Scientist: The target is a helix-turn-helix transcriptional regulator from Amycolatopsis, possibly one domain of it; proteins of this family typically bind DNA. The binder is a nanobody of 119 residues. Both are numbered sequentially along the chains shown.
Target sequence: MFTEPAGVRIAGTRLRQLRKLTGSNLKTFAAQIGCSFQYLSQLERGTRKHVGPALFVRICDELEIARTQRRELIDESASEAAA
Starting nanobody: EVQLVESGGGVVQPGGSLRLSCAASGSTVSNNRLAWYRQAPGKQRELVALIRRRGSITSADSVKGRFTISRVNAKDTVYLQMNSLRPEDTALYYCYMLEFRPTGPSPYWGQGTLVTVSS

Computed backbone of the complex, before any changes:
């Protein structure tokens, strides 16, 4: 079970929408979740597509979304290249 | 209609104290995200302190040990106690609430209350 090919493929546009609702700019939100604002910007813009499971949990926690809403941040269409 | 009304701003000497209040109407402060932000002239709005739905708090480094956010759910009010005020704390202070509803989160901003720390 080790060496999974990727972490969570994040829905960057939805992440940006939810982050803006927290009232935080990129710098502030990145500090809350423990990453650089450049890394967060890459996730939001889609130039970086995957995030590790631990950071994904911190993102969801800082967004304060329910567990049933976490899949809104997962880009399920991203596996379409295999379909 | 959800409204946030700030009060308690004013002019104070360096080293002084102020307590800002933010009264919510049309909603409650329980189980929602509350924050205080500030914006000085010519600067970007910045977080001062927040209290999460479950009660954990984050404060900006520049105000740690001096400012304390709290809320009183029975009064639907959030507070910012500001001690040891400095001239650089001069800003328009905004109350913010992110309300979590089944249809998704909804943001609300107050109109702001001015704090001036005069030398």
């Amino acid at each position: 079970m080790f060496t999974e090919p990727a972490g969570v493929r994040i829905a960057g546009t939805r992440l940006r929408q939810l982050r803006k609702l927290t009232g935080s700019n990129l710098k502030t939100f990145a500090a809350q979740i423990g990453c650089s604002f450049q890394y967060l910007s890459q996730l939001e813009r889609g130039t970086r597509k995957h995030v590790g499971p631990a950071l994904f949990v911190r993102i969801c926690d800082e967004l304060e979304i329910a567990r049933t809403q976490r899949r809104e941040l997962i880009d399920e269409s991203a596996s379409e290249a295999a379909a | 209609e959800v409204q946030l009304v700030e009060s308690g701003g004013g002019v104070v000497q360096p080293g002084g104290s102020l307590r800002l209040s933010c009264a919510a109407s049309g909603s409650t402060v329980s189980n929602n995200r509350l924050a205080w932000y500030r914006q000085a002239p010519g600067k970007q709005r910045e977080l001062v302190a927040l209290i999460r739905r479950r009660g954990s708090i984050t404060s900006a480094d520049s105000v740690k040990g001096r400012f304390t956010i709290s809320r009183v759910n029975a009064k639907d009010t959030v507070y910012l106690q500001m001690n040891s005020l400095r001239p650089e704390d001069t800003a328009l202070y905004y109350c913010y609430m992110l309300e979590f509803r089944p249809t998704g989160p909804s943001p609300y901003w107050g109109q702001g209350t001015l704090v001036t720390v005069s030398s």
Where does the nanobody sit?

Colleague: In the starting model it covers two neighboring patches. One is greasy and polar: the target's Leu21 and Thr22 on a helix, running into a loop at Gly23. The other is acidic: the target's Glu62 on a helix and Glu64 in a loop. The binder's Arg33, Arg52 and Arg53 face the acids, while its Tyr96, Leu98, Pro105 and Pro107 cover the Leu21 side. Structures and outcomes alike are computed from interface scores; no experiment has tested them.

Scientist: The first round makes two substitutions, arginine 54 to tyrosine in CDR2 and proline 105 to isoleucine in CDR3. What do they do?

Colleague: Arg54 only grazes the target's Glu64, and Pro105 rests against its Leu21. The pair comes out behind in the prediction, so the start remains the incumbent. The model finds no reliable pose for the variant. Tyr54 lacks arginine's positive charge beside an acid, which may contribute, but the two changes can't be separated.

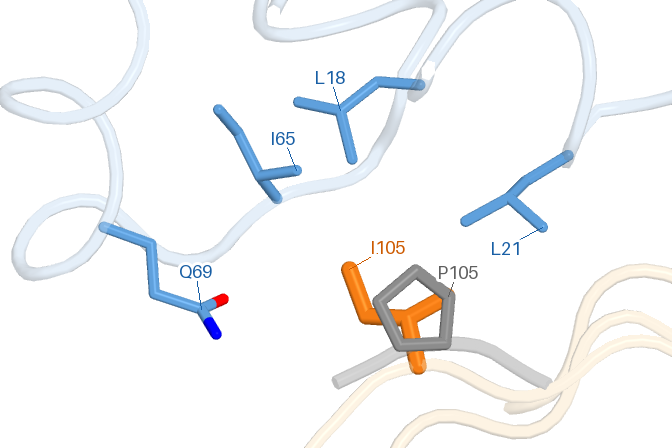
Proline 105 to isoleucine in close-up, with the old side chain gray, the new one orange, and the target's Leu18, Leu21, Ile65 and Gln69 blue. Each close-up shows one of several predicted models, with close polar atoms joined by dashes; only those that persist from model to model count as bonds in the text.

Scientist: Next, from the same start, phenylalanine 100 to tyrosine and proline 105 to leucine, both in CDR3?

Colleague: Phe100 lies against the target's Glu64, and Pro105 against its Leu21. This version is predicted to bind better and becomes the incumbent. Tyr100 now hydrogen-bonds to the backbone of the target's Leu63 and touches Glu64 and Ile65; Leu105 also reaches Ile65. Tyrosine's added hydroxyl probably helps, though leucine may share the credit. Elsewhere, some contacts made by the binder's Arg33, Tyr37 and Leu47 shift or disappear.

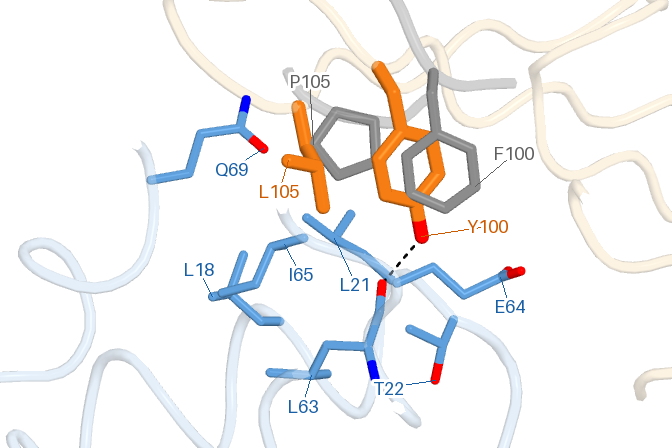
Phenylalanine 100 to tyrosine and proline 105 to leucine, near the target's Leu21, Leu63, Glu64 and Ile65.

Scientist: The following round has serine 30 to arginine in CDR1 and arginine 52 to lysine in CDR2. How does that fare?

Colleague: Ser30 has no steady contact with the target. Arg52 forms a salt bridge with the target's Glu62 and lies along Glu64. Predicted affinity rises, and the incumbent now carries both substitutions. Yet Lys52 keeps the same contacts and Arg30 makes none that last, so the contacts don't explain the gain.

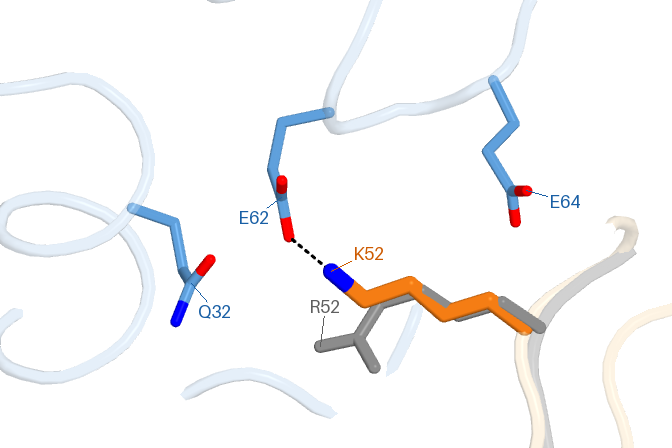
Arginine 52 to lysine, with the target's Gln32, Glu62 and Glu64.

Scientist: Then arginine 54 to tyrosine again, now with glycine 104 to threonine in CDR3?

Colleague: Arg54 lightly brushes the target's Glu64, and Gly104 does much the same at Gln69. The combination is predicted to weaken binding, and the incumbent stays. Thr104 gains a backbone hydrogen bond to the target's Gln69, but that doesn't rescue the design. Tyr54 still has only slight contact with Glu64, and the lost positive charge is again a plausible cost.

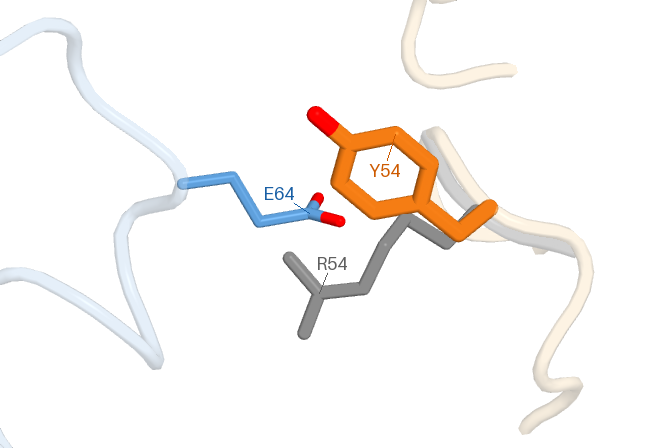
Arginine 54 to tyrosine beside the target's Glu64.

Scientist: What about lysine 52 back to arginine, together with leucine 105 to isoleucine?

Colleague: Lys52 holds the salt bridge to the target's Glu62 and touches Glu64; Leu105 rests on Ile65. Against the incumbent, the pair is predicted to bind worse, so neither is kept. Arg52 retains only the Glu64 contact, and the binder's Arg33 loses its hydrogen bond to the backbone of Glu62. Ile105 actually gains contact with the target's Leu18. The lost polar contacts at Glu62 may outweigh that.

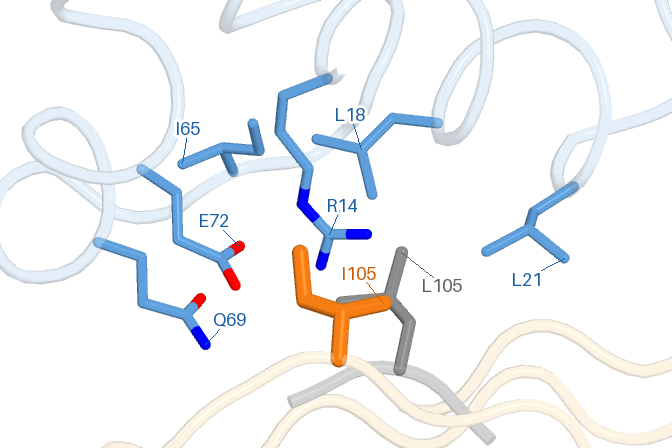
Leucine 105 to isoleucine, among the target's Leu18, Leu21, Ile65 and Gln69.

Scientist: Now arginine 53 to tyrosine in CDR2 and proline 102 to glycine in CDR3?

Colleague: Arg53 is busy: its backbone hydrogen-bonds to the target's Glu64, while its side chain bonds to that residue's backbone and lies against it. Pro102 just grazes Gln69. Predicted affinity falls sharply, and the incumbent is unchanged. The modelled pose is no longer dependable. Losing a positive charge next to Glu64 is a likely factor, though glycine 102 could add flexibility.

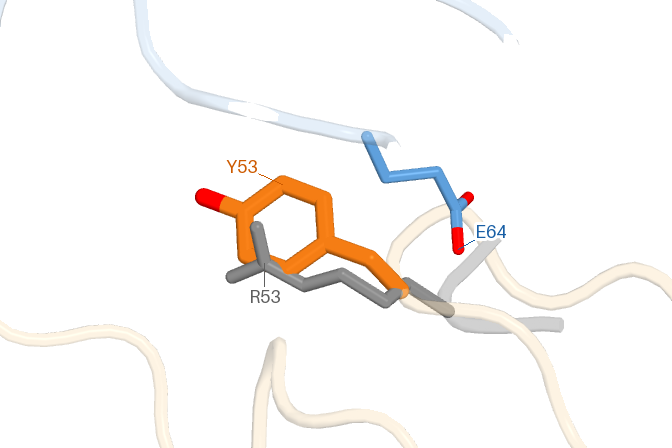
Arginine 53 to tyrosine beside the target's Glu64.

Scientist: Three substitutions next: arginine 53 to asparagine, tyrosine 100 to arginine and leucine 105 to phenylalanine.

Colleague: These alter the Glu64 anchor at Arg53, the hydrogen bond from Tyr100 to the backbone of the target's Leu63, and Leu105's contact with Ile65. The trio comes out far behind in the prediction and is dropped, with no trustworthy pose. Asparagine is shorter than arginine and uncharged, which may hurt, but three simultaneous changes hide the main cause.

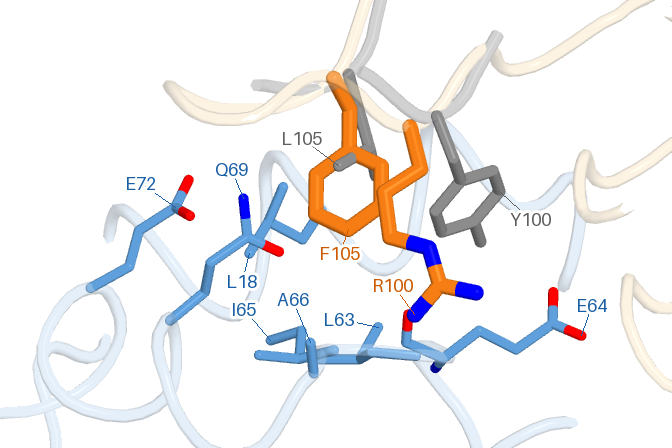
Leucine 105 to phenylalanine and tyrosine 100 to arginine, near the target's Leu18, Leu63, Glu64 and Ile65.

Scientist: And arginine 53 to tyrosine with leucine 98 to aspartate in CDR3?

Colleague: Arg53 has the Glu64 contacts already described, and Leu98 sits against the target's Leu21 and Thr22. This is predicted to weaken binding severely; the incumbent holds. No pose can be relied on. Aspartate puts a negative charge where a greasy side chain met Leu21, a probable penalty on top of whatever tyrosine 53 costs.

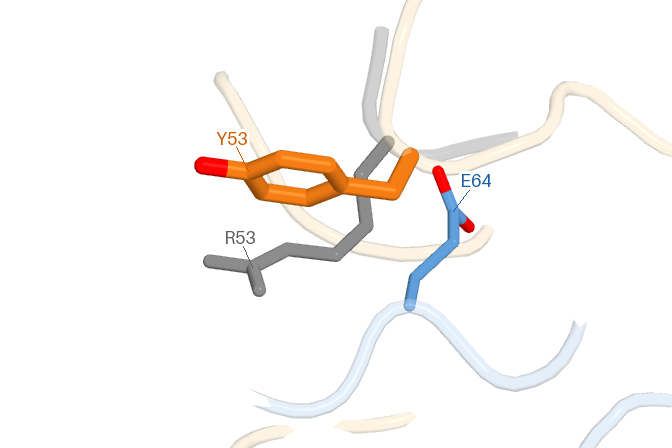
Arginine 53 to tyrosine beside the target's Glu64, with the variant laid onto the earlier design's pose.

Scientist: Tyrosine 100 to glycine and arginine 101 to asparagine, both in CDR3?

Colleague: Tyr100 bonds to the backbone of the target's Leu63 and covers Glu64 and Ile65. Arg101 offers a backbone hydrogen bond to Gln69. Without them, the design is predicted to bind much worse, and both substitutions are discarded. The model has no firm pose to show. Glycine has no side chain to replace tyrosine's contacts, which likely matters.

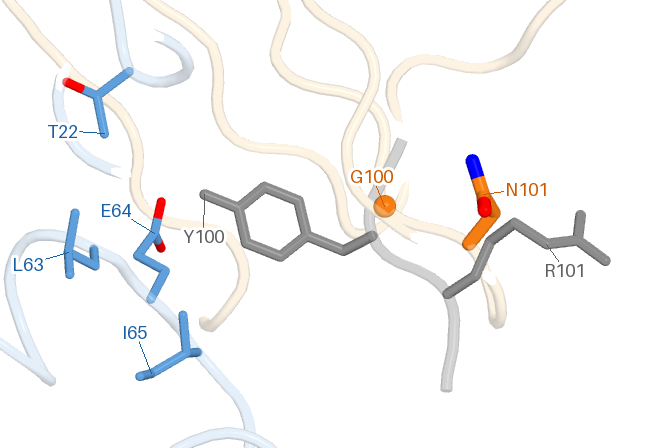
Tyrosine 100 to glycine and arginine 101 to asparagine, near the target's Thr22, Leu63, Glu64 and Ile65.

Scientist: How about arginine 53 to leucine and tyrosine 100 to histidine?

Colleague: The old residues are the Glu64 anchor and the tyrosine that spans Leu63 to Ile65 on the target. Predicted affinity drops steeply, leaving the incumbent in place. Again the pose is unreliable. Leucine can't offer a charge to Glu64, and histidine is smaller than tyrosine; either could contribute.

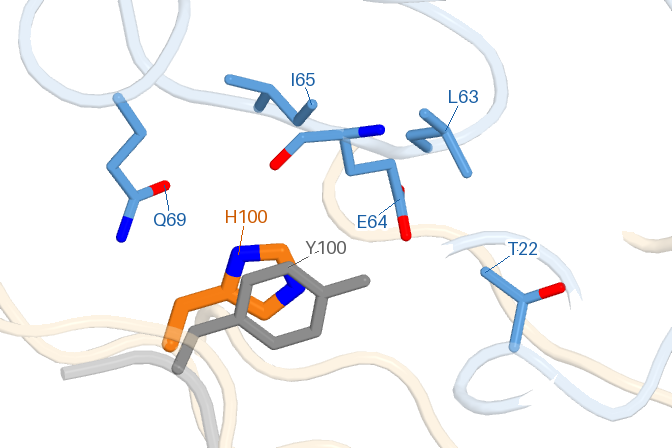
Tyrosine 100 to histidine, with the target's Leu63, Glu64, Ile65 and Gln69.

Scientist: The next round changes arginine 53 to lysine, arginine 54 to lysine and leucine 98 to phenylalanine.

Colleague: Arg53 holds the target's Glu64, Arg54 merely skims it, and Leu98 covers Leu21 and Thr22. Together they come out ahead in the prediction, giving a new incumbent. Lys53 preserves every contact of Arg53, Lys54 adds a backbone hydrogen bond to Glu64, and Phe98 still covers Leu21 and Thr22. The binder's Leu105 also gains contact with Leu18. Keeping positive charge by Glu64 while enlarging the greasy side chain at 98 fits the result, but the credit can't be divided.

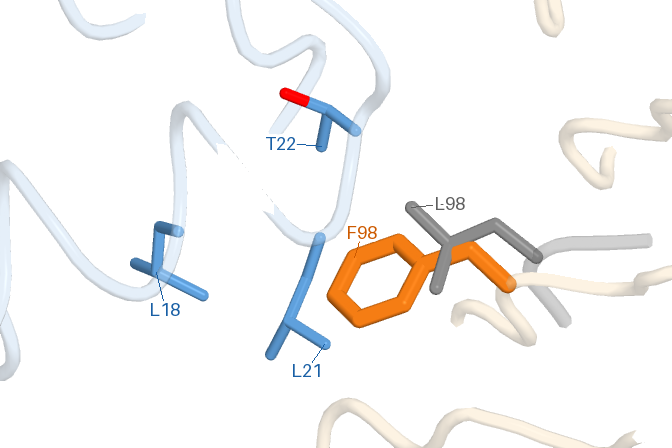
Leucine 98 to phenylalanine, against the target's Leu18, Leu21 and Thr22.

Scientist: From there, arginine 33 to histidine in CDR1 and proline 102 to asparagine?

Colleague: Arg33 now hydrogen-bonds to the backbones of the target's Thr22 and Glu62, touches Thr22, and forms a salt bridge with Glu64. Pro102 makes slight contact with Gln69. The pair is predicted to bind far worse, so the incumbent survives. No dependable pose emerges. Histidine is shorter and usually less charged than arginine, a reasonable suspect.

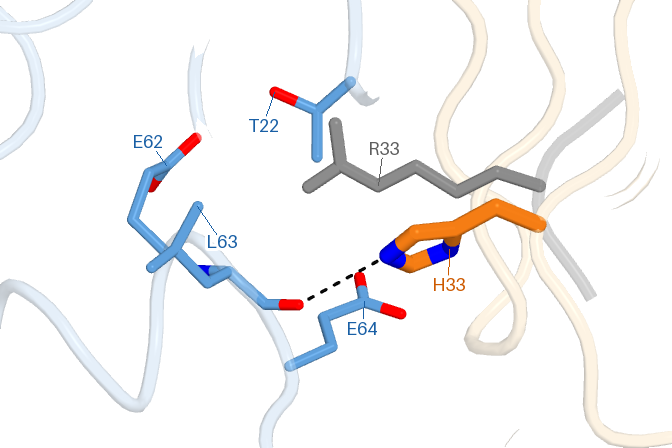
Arginine 33 to histidine, near the target's Thr22, Glu62, Leu63 and Glu64.

Scientist: Tyrosine 96 to glutamine, tyrosine 100 to glutamine and arginine 101 to lysine?

Colleague: Tyr96 bonds to the backbone of the target's Leu21 and rests on that residue; Tyr100 and Arg101 serve Leu63 through Gln69. The prediction puts this triple far behind, and nothing carries forward. The pose is uncertain too. Glutamine is polar but has no aromatic ring, so losing two rings probably costs contact.

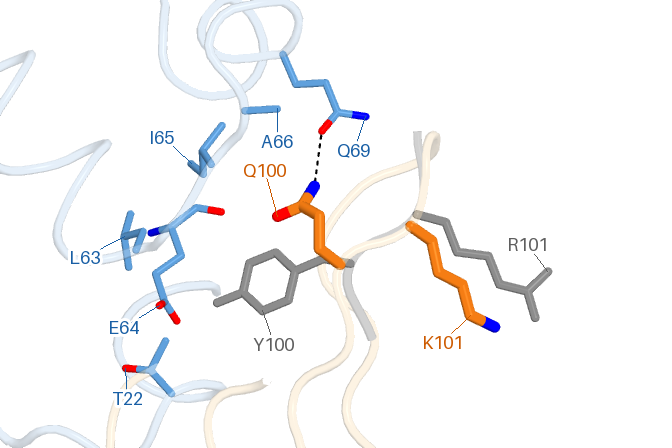
Tyrosine 100 to glutamine and arginine 101 to lysine, near the target's Leu63, Glu64, Ile65 and Gln69.

Scientist: Arginine 33 to tyrosine and proline 102 to tyrosine?

Colleague: Arg33 links the target's Thr22, Glu62 and Glu64, whereas Pro102 scarcely meets Gln69. Binding is predicted to weaken greatly, and the incumbent stands. The model can't place this variant with confidence. Tyrosine can form hydrogen bonds but not arginine's salt bridge with Glu64, which may explain part of the loss.

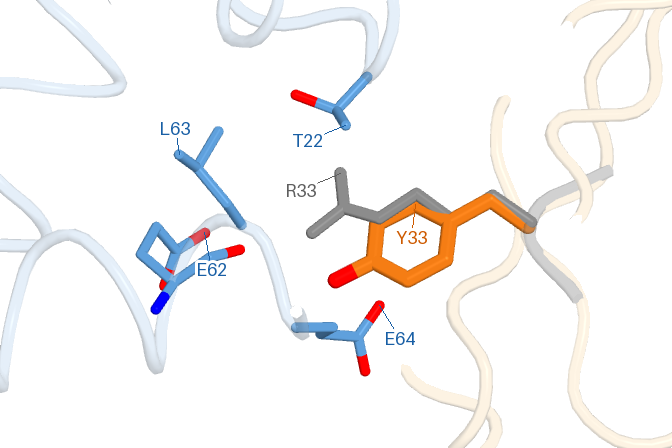
Arginine 33 to tyrosine near the target's Thr22, Glu62 and Glu64, with the variant laid onto the earlier design's pose.

Scientist: Tyrosine 96 to tryptophan and phenylalanine 98 to isoleucine?

Colleague: Tyr96 bonds to the Leu21 backbone, and Phe98 covers the target's Leu21 and Thr22. Predicted affinity falls by a large margin, so both are rejected. Trp96 contacts Thr22 and Gly23 but loses the hydrogen bond; Ile98 keeps only Leu21. The binder's Leu105 also leaves Leu18, although Lys52 gains contact with Glu64. Tryptophan lacks tyrosine's hydroxyl, and isoleucine has no ring, so both may matter.

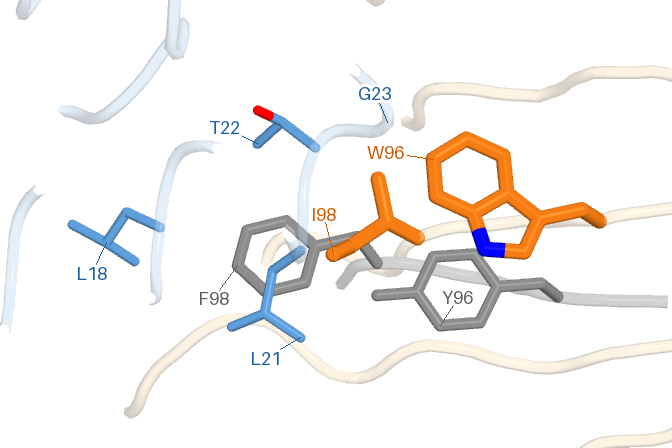
Phenylalanine 98 to isoleucine and tyrosine 96 to tryptophan, against the target's Leu18, Leu21, Thr22 and Gly23.

Scientist: Leucine 50 to histidine in CDR2, arginine 101 to isoleucine and leucine 105 to glycine?

Colleague: Leu50 has a glancing contact with the target's Thr22, Arg101 has its backbone bond to Gln69, and Leu105 nestles against Leu18, Ile65 and Gln69. The triple is predicted to bind much worse than the incumbent, which remains. Its pose is not reliable. Glycine removes the greasy side chain at 105, a likely loss, but the other changes may count too.

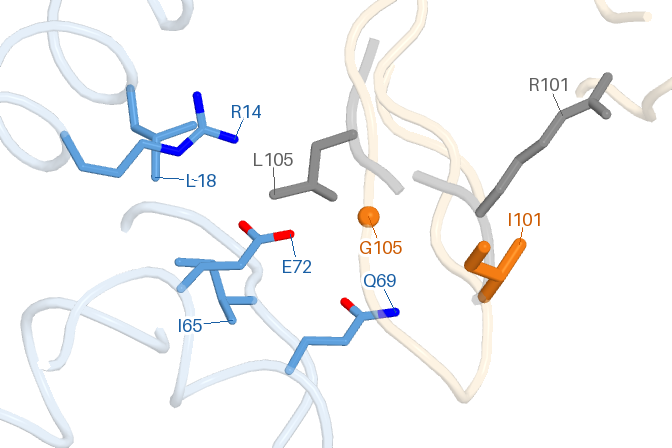
Leucine 105 to glycine and arginine 101 to isoleucine, near the target's Leu18, Ile65, Gln69 and Glu72.

Scientist: Arginine 33 to phenylalanine, phenylalanine 98 to tyrosine and proline 107 to valine in CDR3?

Colleague: Arg33 carries the salt bridge to the target's Glu64, Phe98 covers Leu21 and Thr22, and Pro107 also meets Leu21. In the prediction this falls far behind, and the incumbent is kept. No confident placement remains. Phenylalanine 33 offers neither charge nor hydrogen bonds to the acidic patch, which probably hurts; the effects of tyrosine 98 and valine 107 stay unresolved.

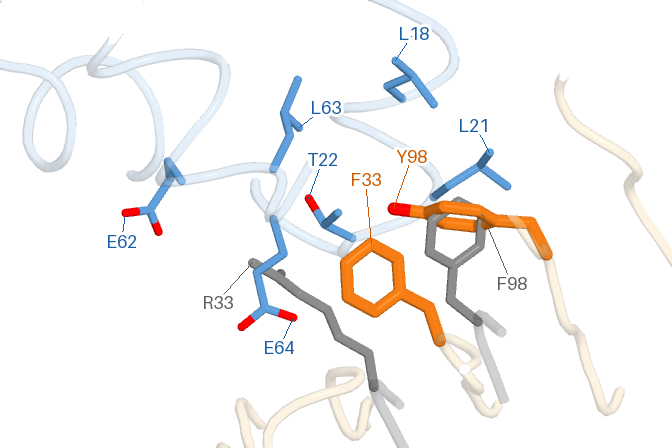
Arginine 33 to phenylalanine and phenylalanine 98 to tyrosine, near the target's Leu21, Thr22, Glu62 and Glu64.

Scientist: Leucine 50 to isoleucine, tyrosine 100 to tryptophan and arginine 101 to alanine?

Colleague: Leu50 touches Thr22 lightly, Tyr100 bonds to the Leu63 backbone and covers Glu64 and Ile65, and Arg101 gives its backbone bond to the target's Gln69. The design is predicted to bind far worse, and the incumbent stays. Yet Trp100 bonds to the backbones of Leu63 and Glu64 and touches Leu18, Ile65 and Gln69, while Ala101 keeps its backbone bond. Leu105 trades Ile65 for Leu21. These contacts don't account for so large a drop.

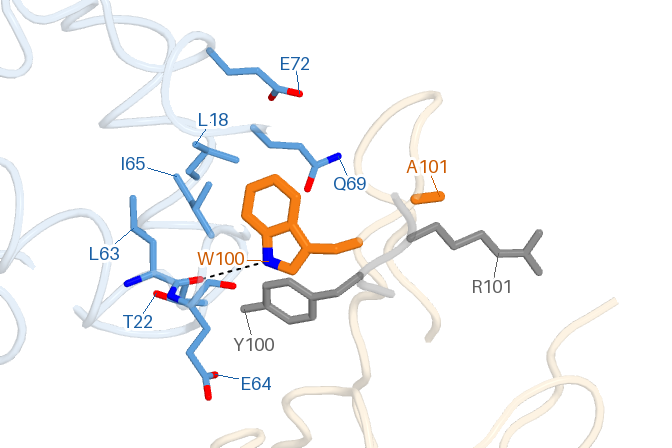
Tyrosine 100 to tryptophan and arginine 101 to alanine, near the target's Leu18, Leu63, Ile65 and Gln69.

Scientist: Which design is best overall, then?

Colleague: The one from the round that brought in Lys53, Lys54 and Phe98. It also carries Arg30, Lys52, Tyr100 and Leu105, and is predicted to bind far better than the start.
Best design: EVQLVESGGGVVQPGGSLRLSCAASGSTVRNNRLAWYRQAPGKQRELVALIKKKGSITSADSVKGRFTISRVNAKDTVYLQMNSLRPEDTALYYCYMFEYRPTGLSPYWGQGTLVTVSS

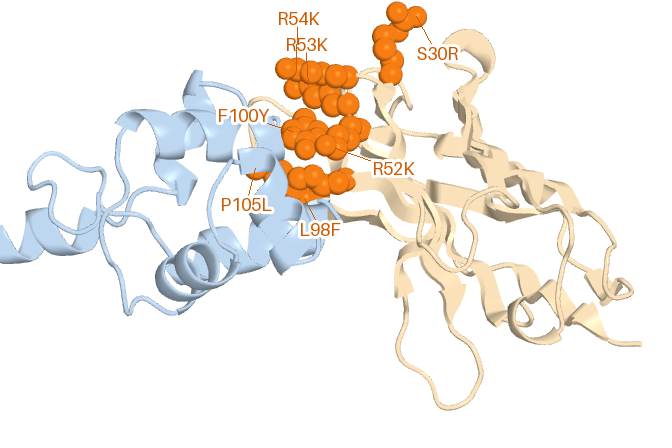
The whole final complex, target pale blue and binder pale orange, with the side chains that differ from the start shown as orange spheres.

Scientist: So what does this target want from a binder?

Colleague: The predictions favor positive charge facing the target's Glu62 and Glu64. Arginine suits position 33; histidine, tyrosine and phenylalanine there all accompany large losses. Lysine works at 52, 53 and 54, and uncharged replacements at 53 or 54 always appear in losing designs.

Against the target's Leu21 and Thr22, they favor tyrosine at 96 and phenylalanine at 98, with proline kept at 107. Aspartate, isoleucine and tyrosine at 98 all sit in much weaker predicted designs. Tyrosine at 100 suits the stretch from Leu63 to Ile65, and leucine at 105 suits the greasy surface of Leu18 and Ile65; isoleucine, phenylalanine and glycine at 105 fare worse in company.

What to avoid, then, is removing charge beside the glutamates, putting charge against Leu21, or stripping side chains from 100 and 105. Caution is also sensible at 50, 101 and 102, where every change tried falls in a poor design. But every round combines substitutions, so these are patterns, not isolated effects, and only an experiment can show whether any of these designs binds.